The target was the SET domain-containing protein from Thiolapillus brandeum.

Target sequence: MHMDCMNPIFLTRDLAYRLDVRQSGIHGRGVFARQDFQTGDYIGTYWGTKAREVTPYTLHVQNEDGTLFLIEGRNLLRYINHSDDPNAEFDGIHLIARRCIVAGEEITFDYSAGEGISFTH

Starting binder sequence: SKSEIDNMLLEFMDLFSDMLEEVKGDKEKAKKGLDKIYNKMMEKYRKEGDKILMEIADDAYEDSLEMIDELLN

In silico complex, binder last:
Amino acid sequence: MHMDCMNPIFLTRDLAYRLDVRQSGIHGRGVFARQDFQTGDYIGTYWGTKAREVTPYTLHVQNEDGTLFLIEGRNLLRYINHSDDPNAEFDGIHLIARRCIVAGEEITFDYSAGEGISFTH
Amino acid sequence: SKSEIDNMLLEFMDLFSDMLEEVKGDKEKAKKGLDKIYNKMMEKYRKEGDKILMEIADDAYEDSLEMIDELLN
Repeated sequence: MHMDCMNPIFLTRDLAYRLDVRQSGIHGRGVFARQDFQTGDYIGTYWGTKAREVTPYTLHVQNEDGTLFLIEGRNLLRYINHSDDPNAEFDGIHLIARRCIVAGEEITFDYSAGEGISFTH
Repeated sequence: SKSEIDNMLLEFMDLFSDMLEEVKGDKEKAKKGLDKIYNKMMEKYRKEGDKILMEIADDAYEDSLEMIDELLN
């Protein structure tokens, strides 16, 4: 899936139809798929407020001019856990399936992936 | 385009966050401030005929209303 080919984005309300937050076998709460996703499928958009301070929920996004925009997550994606072998990755603020994800599977990404995208934990 | 969508979303978030600091917890002022941000963006996109950005701005507005109720309880 490509954002240009599919114009709607999924924020808090729409994410709840596609994702579930519950206890994780990895850590604390986690984000789980309610449906299957294929490689390259758009999953959802990290959404919240501009961060003044870095917290465990801060997504670091590099702007086109190289400057940093910090997002304090307020939607379901704030609970996504880390994996060294993740099934998802961020393209900017948009979460994309890195490989096939089956319904019921926990969705993860690599917190330290790339200079333009990371979580601080 | 993806670039236009991302730029709009980050701009919306930036303006919304600055507005929330300005209203100092006043929910009524926050909703008025959100309306101003929304109307400014919708006027721009209406002039340009960009129906996709208008739909995305609607979604961001609705989510921001819920966020105001949660944050400024």

All structures were computed rather than measured, as was every verdict on whether an edit strengthened, weakened or preserved binding.

The first mutant combined p.Ser1Asn, p.Met13Tyr, p.Phe16Leu and p.Ile52Lys. In the binder's first helix, Met13 had lain against target Trp47, Gly48, Thr49, Phe69 and Ile71, and Phe16 against Thr49. Ile52 had met target Asn7, while Ser1 had grazed Asp4. Predicted affinity was far lower than that of the starting design, which remained the incumbent. No reliable pose emerged. Tyrosine may have fitted the Met13 site poorly, but no edit was isolated.

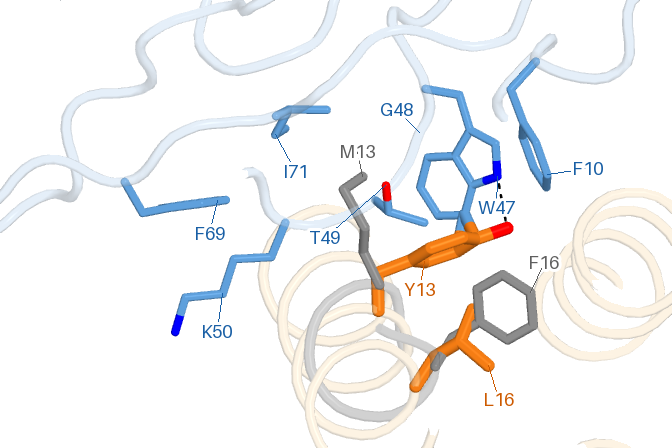
The p.Met13Tyr and p.Phe16Leu edits near target Trp47, Thr49 and Phe69, with old side chains gray, new ones orange and target residues blue. Each close-up shows one of several predicted models, with close polar atoms joined by dashes; the text goes by what most predictions agree on, which may be fewer bonds.

Next came p.Leu10Ala, p.Met13Ala and p.Glu62Lys. Binder Leu10 and Met13 had shared target Phe69, and Glu62 had only brushed Arg13. With these edits, the binder was expected to bind much less avidly, and it could not be placed confidently. Shortening two neighboring hydrophobic residues plausibly removed too much packing.

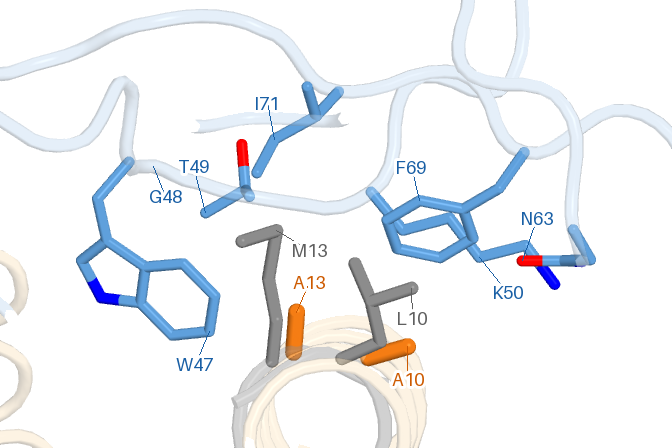
The p.Met13Ala and p.Leu10Ala edits near target Trp47, Phe69 and Ile71.

The p.Asp63Met edit replaced a third-helix residue that had contacted target Leu11 and Trp47 and hydrogen-bonded to Thr12. Taken alone, it gave tighter predicted binding, and this mutant became the incumbent. Met63 packed against target Thr12 and Trp47, while binder Ser64 and Met67 gained contacts with Trp47. A longer, uncharged side chain probably suited the tryptophan's surroundings, offsetting the lost hydrogen bond and a lost salt bridge between binder Glu66 and target Arg13.

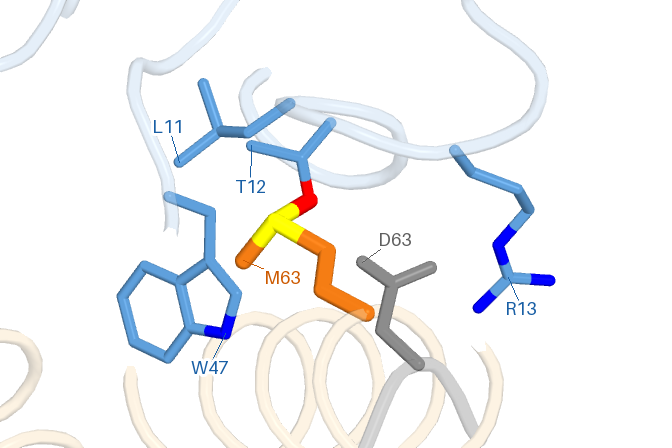
The p.Asp63Met edit beside target Leu11, Thr12 and Trp47.

The p.Ser17Gln edit altered a first-helix serine that had rested on target Lys50 and hydrogen-bonded to its backbone. The models rated it detrimental to binding relative to the incumbent. Gln17 still touched Lys50 but lacked the hydrogen bond, perhaps because its polar group sat too far from the helix.

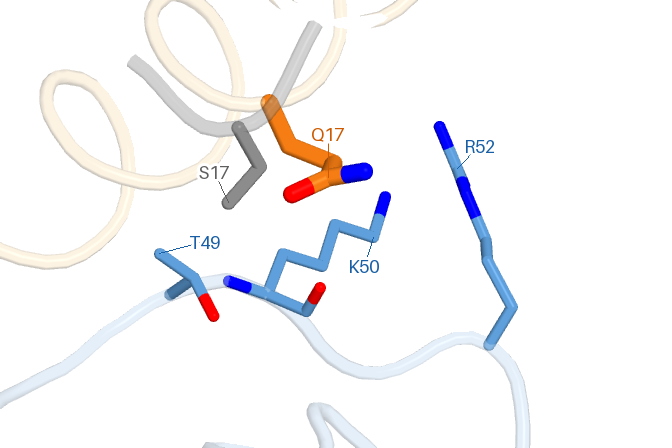
The p.Ser17Gln edit beside target Thr49, Lys50 and Arg52.

The following mutant carried p.Asp14Ser, p.Ser17Asp, p.Met63Tyr and p.Ser64Asp. Binder Asp14 had formed a salt bridge with target Lys50 and touched Phe69, Ser17 had bonded to the Lys50 backbone, Met63 had met Thr12 and Trp47, and Ser64 had bonded to Trp47. Its computed affinity was higher than the incumbent's, and all four edits were carried forward.

In a shifted pose, Tyr63 spanned target Phe10, Leu11, Trp47 and Gly48, and Asp17 formed a salt bridge with Arg52. Ser14 kept Phe69, whereas Asp64 had no stable partner. Binder Ile5 and Leu9 reached target Pro8, and Leu9 also reached Phe10. Broader hydrophobic packing may have helped, although no single edit could be credited.

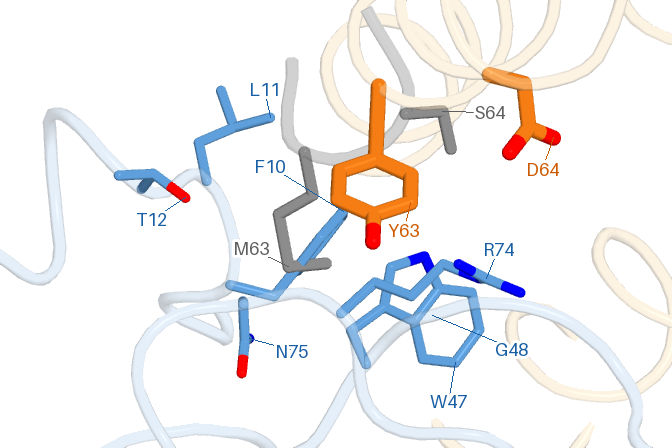
The p.Met63Tyr and p.Ser64Asp edits near target Phe10, Leu11, Trp47 and Gly48.

The edits p.Ile5Trp, p.Ile52Met and p.Asp59Ala were then made together. Binder Ile5 had touched target Pro8, Ile52 had skimmed Asn7, and Asp59 had lain on Phe10 and Leu11, near the like-charged target Asp14. With this set, modelled binding was far weaker. Trp5 spread over target Met3, Met6, Asn7, Pro8 and His94, Met52 met Cys5, and Ala59 retained only Phe10. Binder Leu9 lost target Pro8, suggesting that the added bulk disturbed existing packing.

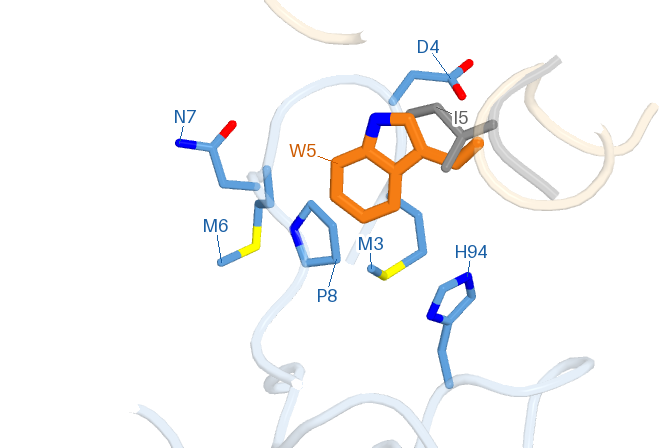
The p.Ile5Trp edit among target Met3, Met6, Pro8 and His94.

Another mutant joined p.Ser14His, p.Asp17Asn, p.Glu55Gln and p.Leu71Ala. Binder Ser14 had contacted target Phe69, Asp17 had paired with Arg52, Glu55 had hydrogen-bonded to Asn7, and Leu71 had grazed Thr49 and Arg74. This variant was predicted to bind far less tightly than the incumbent and yielded no dependable pose. Removing two negative charges and enlarging residue 14 could each have contributed.

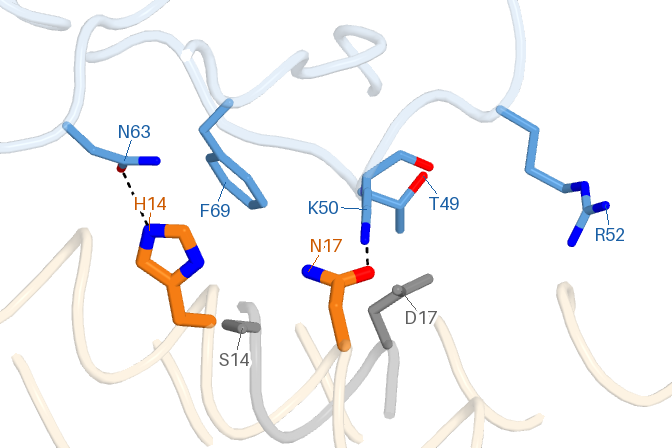
The p.Asp17Asn and p.Ser14His edits near target Lys50, Arg52 and Phe69.

The p.Tyr63Glu edit exchanged the binder ring that had covered target Phe10, Leu11, Trp47 and Gly48. According to the models, it was likely detrimental to binding. Glu63 touched target Leu11 and hydrogen-bonded to Thr12, but binder Leu9 lost Pro8 and Phe10. In this background, the new polar contact apparently did not make up for the lost packing.

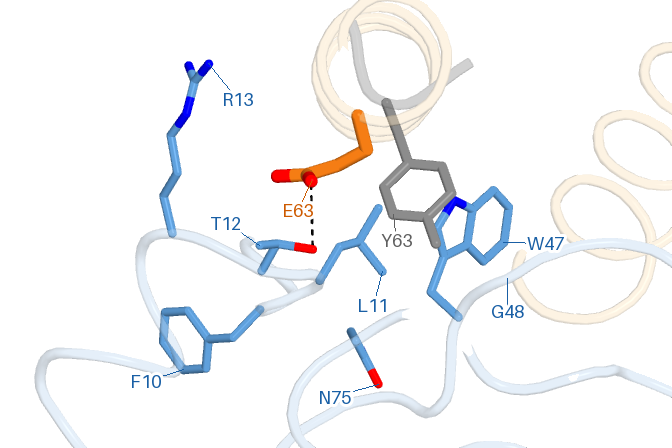
The p.Tyr63Glu edit near target Phe10, Leu11, Thr12 and Trp47.

The edits p.Leu9Ala, p.Met13Gly and p.Asp17Met all fell in the first helix. Binder Leu9 had nestled among target Pro8, Phe10, Trp47 and Ile93, Met13 against Trp47 through Lys50 plus Phe69 and Ile71, and Asp17 against Lys50 and Arg52. Computed affinity fell far below the incumbent's, with no credible pose. Stripping two central hydrophobic side chains was the likely cause, and glycine may also have destabilized the helix.

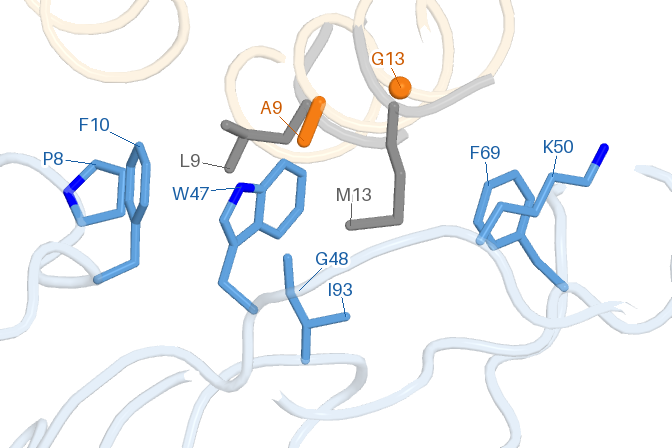
The p.Met13Gly and p.Leu9Ala edits, laid onto the earlier design's pose, near target Phe10, Trp47, Phe69 and Ile93.

The p.Asp17Tyr edit replaced the binder aspartate that had touched target Lys50 and paired with Arg52. With it, the binder was expected to bind less avidly. Tyr17 lay against both residues but could not form a salt bridge, and binder Met13 lost target Gly48 and Thr49. As with glutamine, a large side chain seemed ill suited here.

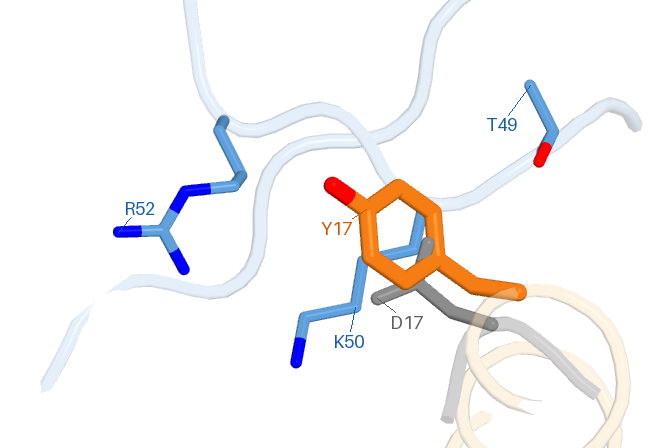
The p.Asp17Tyr edit beside target Lys50 and Arg52.

The p.Met13Gln edit changed the binder residue lying between target Trp47, Phe69 and Ile71. On its own, it gave far weaker predicted binding than the incumbent. Gln13 kept only Trp47 and a new hydrogen bond to the Gly48 backbone, and binder Ser14 and Asp17 also lost contacts. Since glutamine resembles methionine in length, the site appeared to need nonpolar character as well as reach.

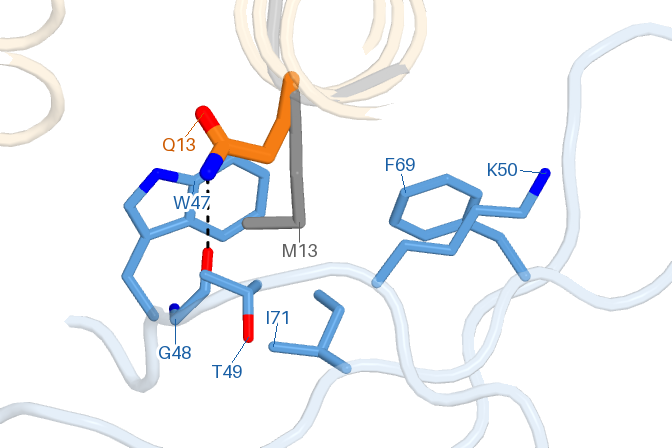
The p.Met13Gln edit among target Trp47, Gly48, Phe69 and Ile71.

The p.Leu9Arg edit substituted the binder leucine surrounded by target Pro8, Phe10, Trp47 and Ile93. It was predicted to be severely detrimental to binding, and no trustworthy pose was found. This hydrophobic patch probably could not accommodate a long, charged side chain.

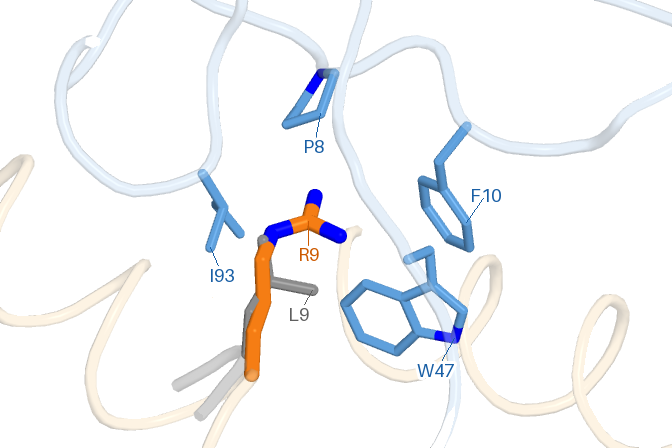
The p.Leu9Arg edit among target Pro8, Phe10, Trp47 and Ile93.

A further mutant comprised p.Leu9Tyr, p.Asp17Thr and p.Glu48Lys. Binder Leu9 had occupied that same patch, Asp17 had paired with target Arg52, and Glu48, in the second helix, had made no lasting target contact. Modelled affinity was lower than the incumbent's. The pose shifted, with Tyr9 bonding to the target Ile9 backbone and touching Trp47, Ile93 and His94, but not Pro8 or Phe10. Thr17 bonded to the Lys50 backbone, and Lys48 stayed clear of the target. Lost hydrophobic packing may have outweighed the new hydrogen bonds.

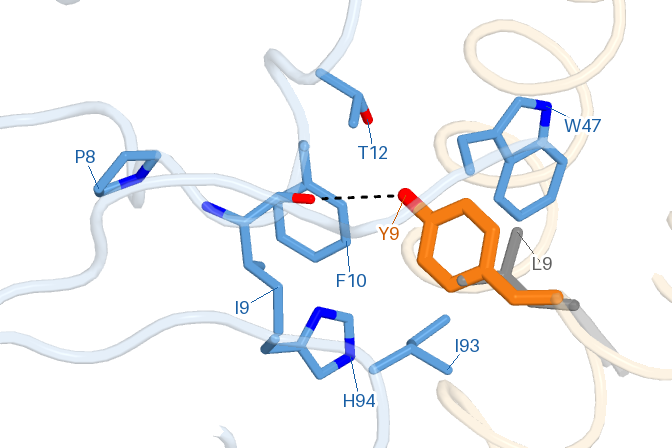
The p.Leu9Tyr edit near target Ile9, Trp47, Ile93 and His94.

The edits p.Met13Arg, p.Asp59Asn, p.Glu62Ala and p.Tyr63Ile followed. Binder Met13 had covered the target's Trp47–Phe69 patch, Asp59 and Tyr63 had both met Phe10 and Leu11, and Glu62 had formed a salt bridge with Arg13. With these four, expected binding was much weaker, and the pose was unresolved. A charge at position 13 was a plausible cause, given the glutamine result, but was not tested separately.

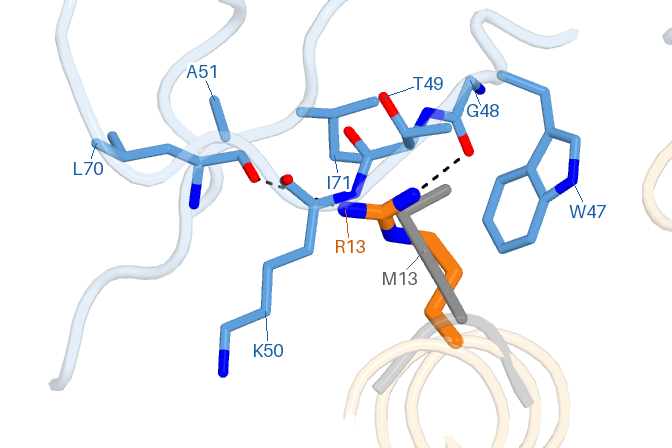
The p.Met13Arg edit near target Trp47, Thr49, Lys50 and Ile71.

The p.Glu62Tyr edit acted on the third-helix partner of target Arg13. Taken alone, this variant was predicted to bind less tightly than the incumbent. Tyr62 found no stable contact, and the distant salt bridge between binder Glu21 and target Arg52 also disappeared. The negative charge beside Arg13 had presumably been useful.

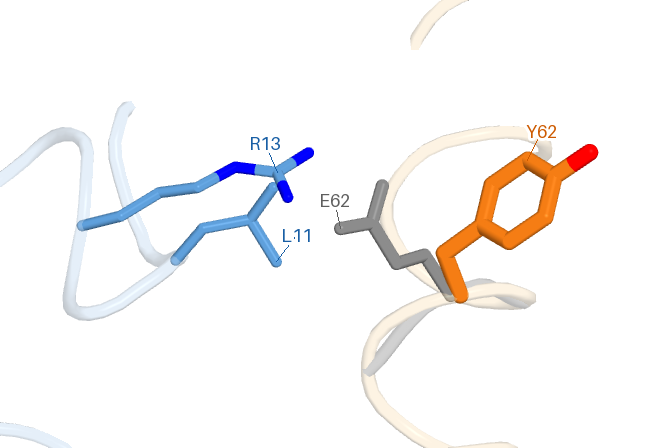
The p.Glu62Tyr edit near target Leu11 and Arg13.

The next mutant contained p.Lys2Tyr, p.Asn7Phe and p.Leu71Ala. Binder Lys2 had formed a salt bridge with target Asp91, Asn7 had hydrogen-bonded to Glu64, and Leu71 had lightly touched Thr49 and Arg74. The set was computed to be strongly detrimental to binding. Tyr2 merely brushed target His2 and Cys5, while Phe7 and Ala71 made no lasting contact. Two polar interactions had apparently been given up for rings with little to pack against.

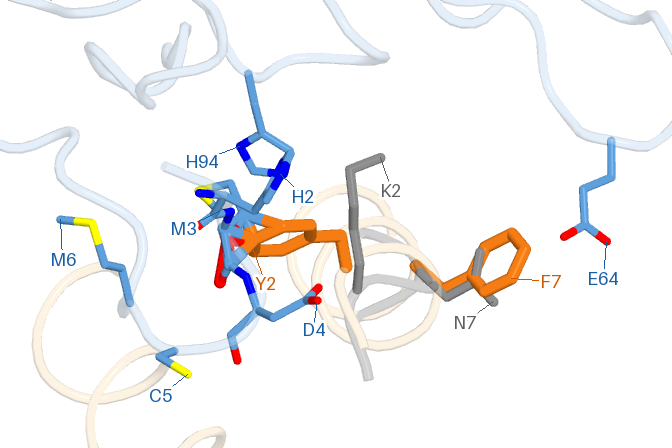
The p.Lys2Tyr and p.Asn7Phe edits near target His2, Cys5 and Glu64.

The edits p.Leu9Phe, p.Ser14Asn and p.Glu55Gln were examined together. Binder Leu9 had contacted target Pro8, Phe10, Trp47 and Ile93, Ser14 had touched Phe69, and Glu55 had bonded to Asn7. Predicted affinity was lower than the incumbent's. Phe9 added target Thr45 and His94, and Asn14 bonded to Lys50, but Gln55 lost the hydrogen bond to Asn7. Binder Met13 lost target Gly48, Thr49 and Lys50, so its larger neighbors may have displaced it.

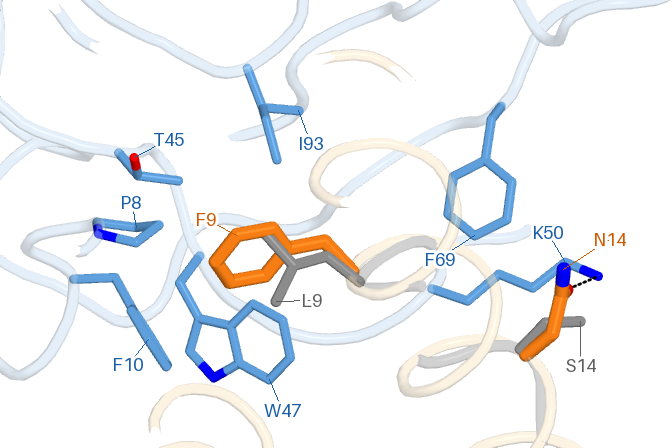
The p.Leu9Phe and p.Ser14Asn edits near target Phe10, Trp47, Lys50 and Phe69.

The edits p.Asp17Ser, p.Met41Phe and p.Tyr63Glu were also combined. Binder Asp17 had engaged target Lys50 and Arg52, and Tyr63 had covered Phe10, Leu11, Trp47 and Gly48. Met41, in the second helix, had made no stable target contact. With these edits, the binder was predicted to bind far more avidly, and the mutant became the incumbent.

Ser17 restored the hydrogen bond to the target Lys50 backbone. Glu63 packed against Leu11 and Trp47 and bonded to both the side chain and backbone of Thr12. Binder Phe12, Phe16 and Asp18 gained target Trp47, Thr49 and Lys50, respectively. Phe41 stayed off the interface, so contacts did not explain any part it played. Because p.Tyr63Glu alone had been unfavorable, the gain evidently required one or both accompanying edits.

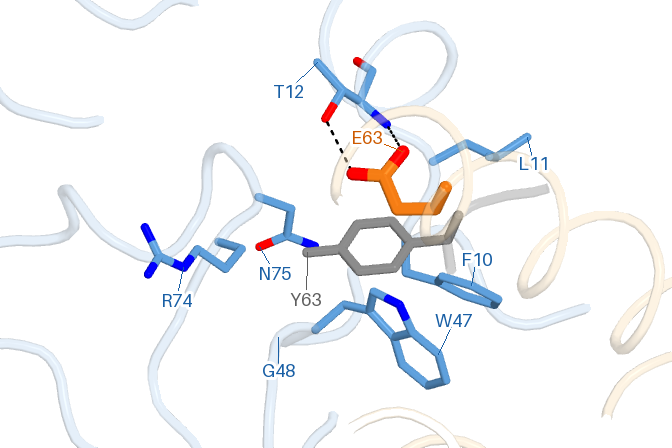
The p.Tyr63Glu edit beside target Leu11, Thr12 and Trp47.

This last incumbent was the best design overall, with a confidently modelled interface and predicted binding far stronger than at the start. Its net edits were p.Asp14Ser, p.Met41Phe, p.Asp63Glu and p.Ser64Asp.

Final binder sequence: SKSEIDNMLLEFMSLFSDMLEEVKGDKEKAKKGLDKIYNKFMEKYRKEGDKILMEIADDAYEEDLEMIDELLN

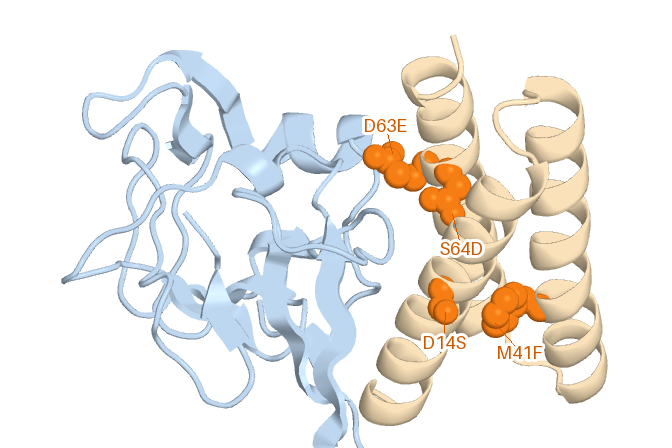
The whole final complex, with the target pale blue, the binder pale orange and side chains that differ from the start as orange spheres.

Overall, the predictions favored a hydrophobic center built around target Trp47. Binder Leu9 filled the patch formed with Pro8, Phe10 and Ile93, while Met13 reached across to Phe69 and Ile71, supported by Leu10, Phe12 and Phe16. Every mutant altering position 9 or 13 fared worse, although only arginine at 9 and glutamine at 13 were tested singly.

Around that center, the predictions favored well-placed polar groups. These included a small residue at binder position 17, with serine reaching the target Lys50 backbone, and acidic residues at 18, 21 and 62 facing Lys50, Arg52 and Arg13. The best design also kept Lys2 against target Asp91 and Asn7 against Glu64. Position 63 depended on context: methionine improved on aspartate, while glutamate, bonded to target Thr12, surpassed tyrosine only alongside other edits. The changes to avoid were polar or charged residues in the hydrophobic center, bulky residues at position 17, and aromatic rings in place of salt bridges at the rim.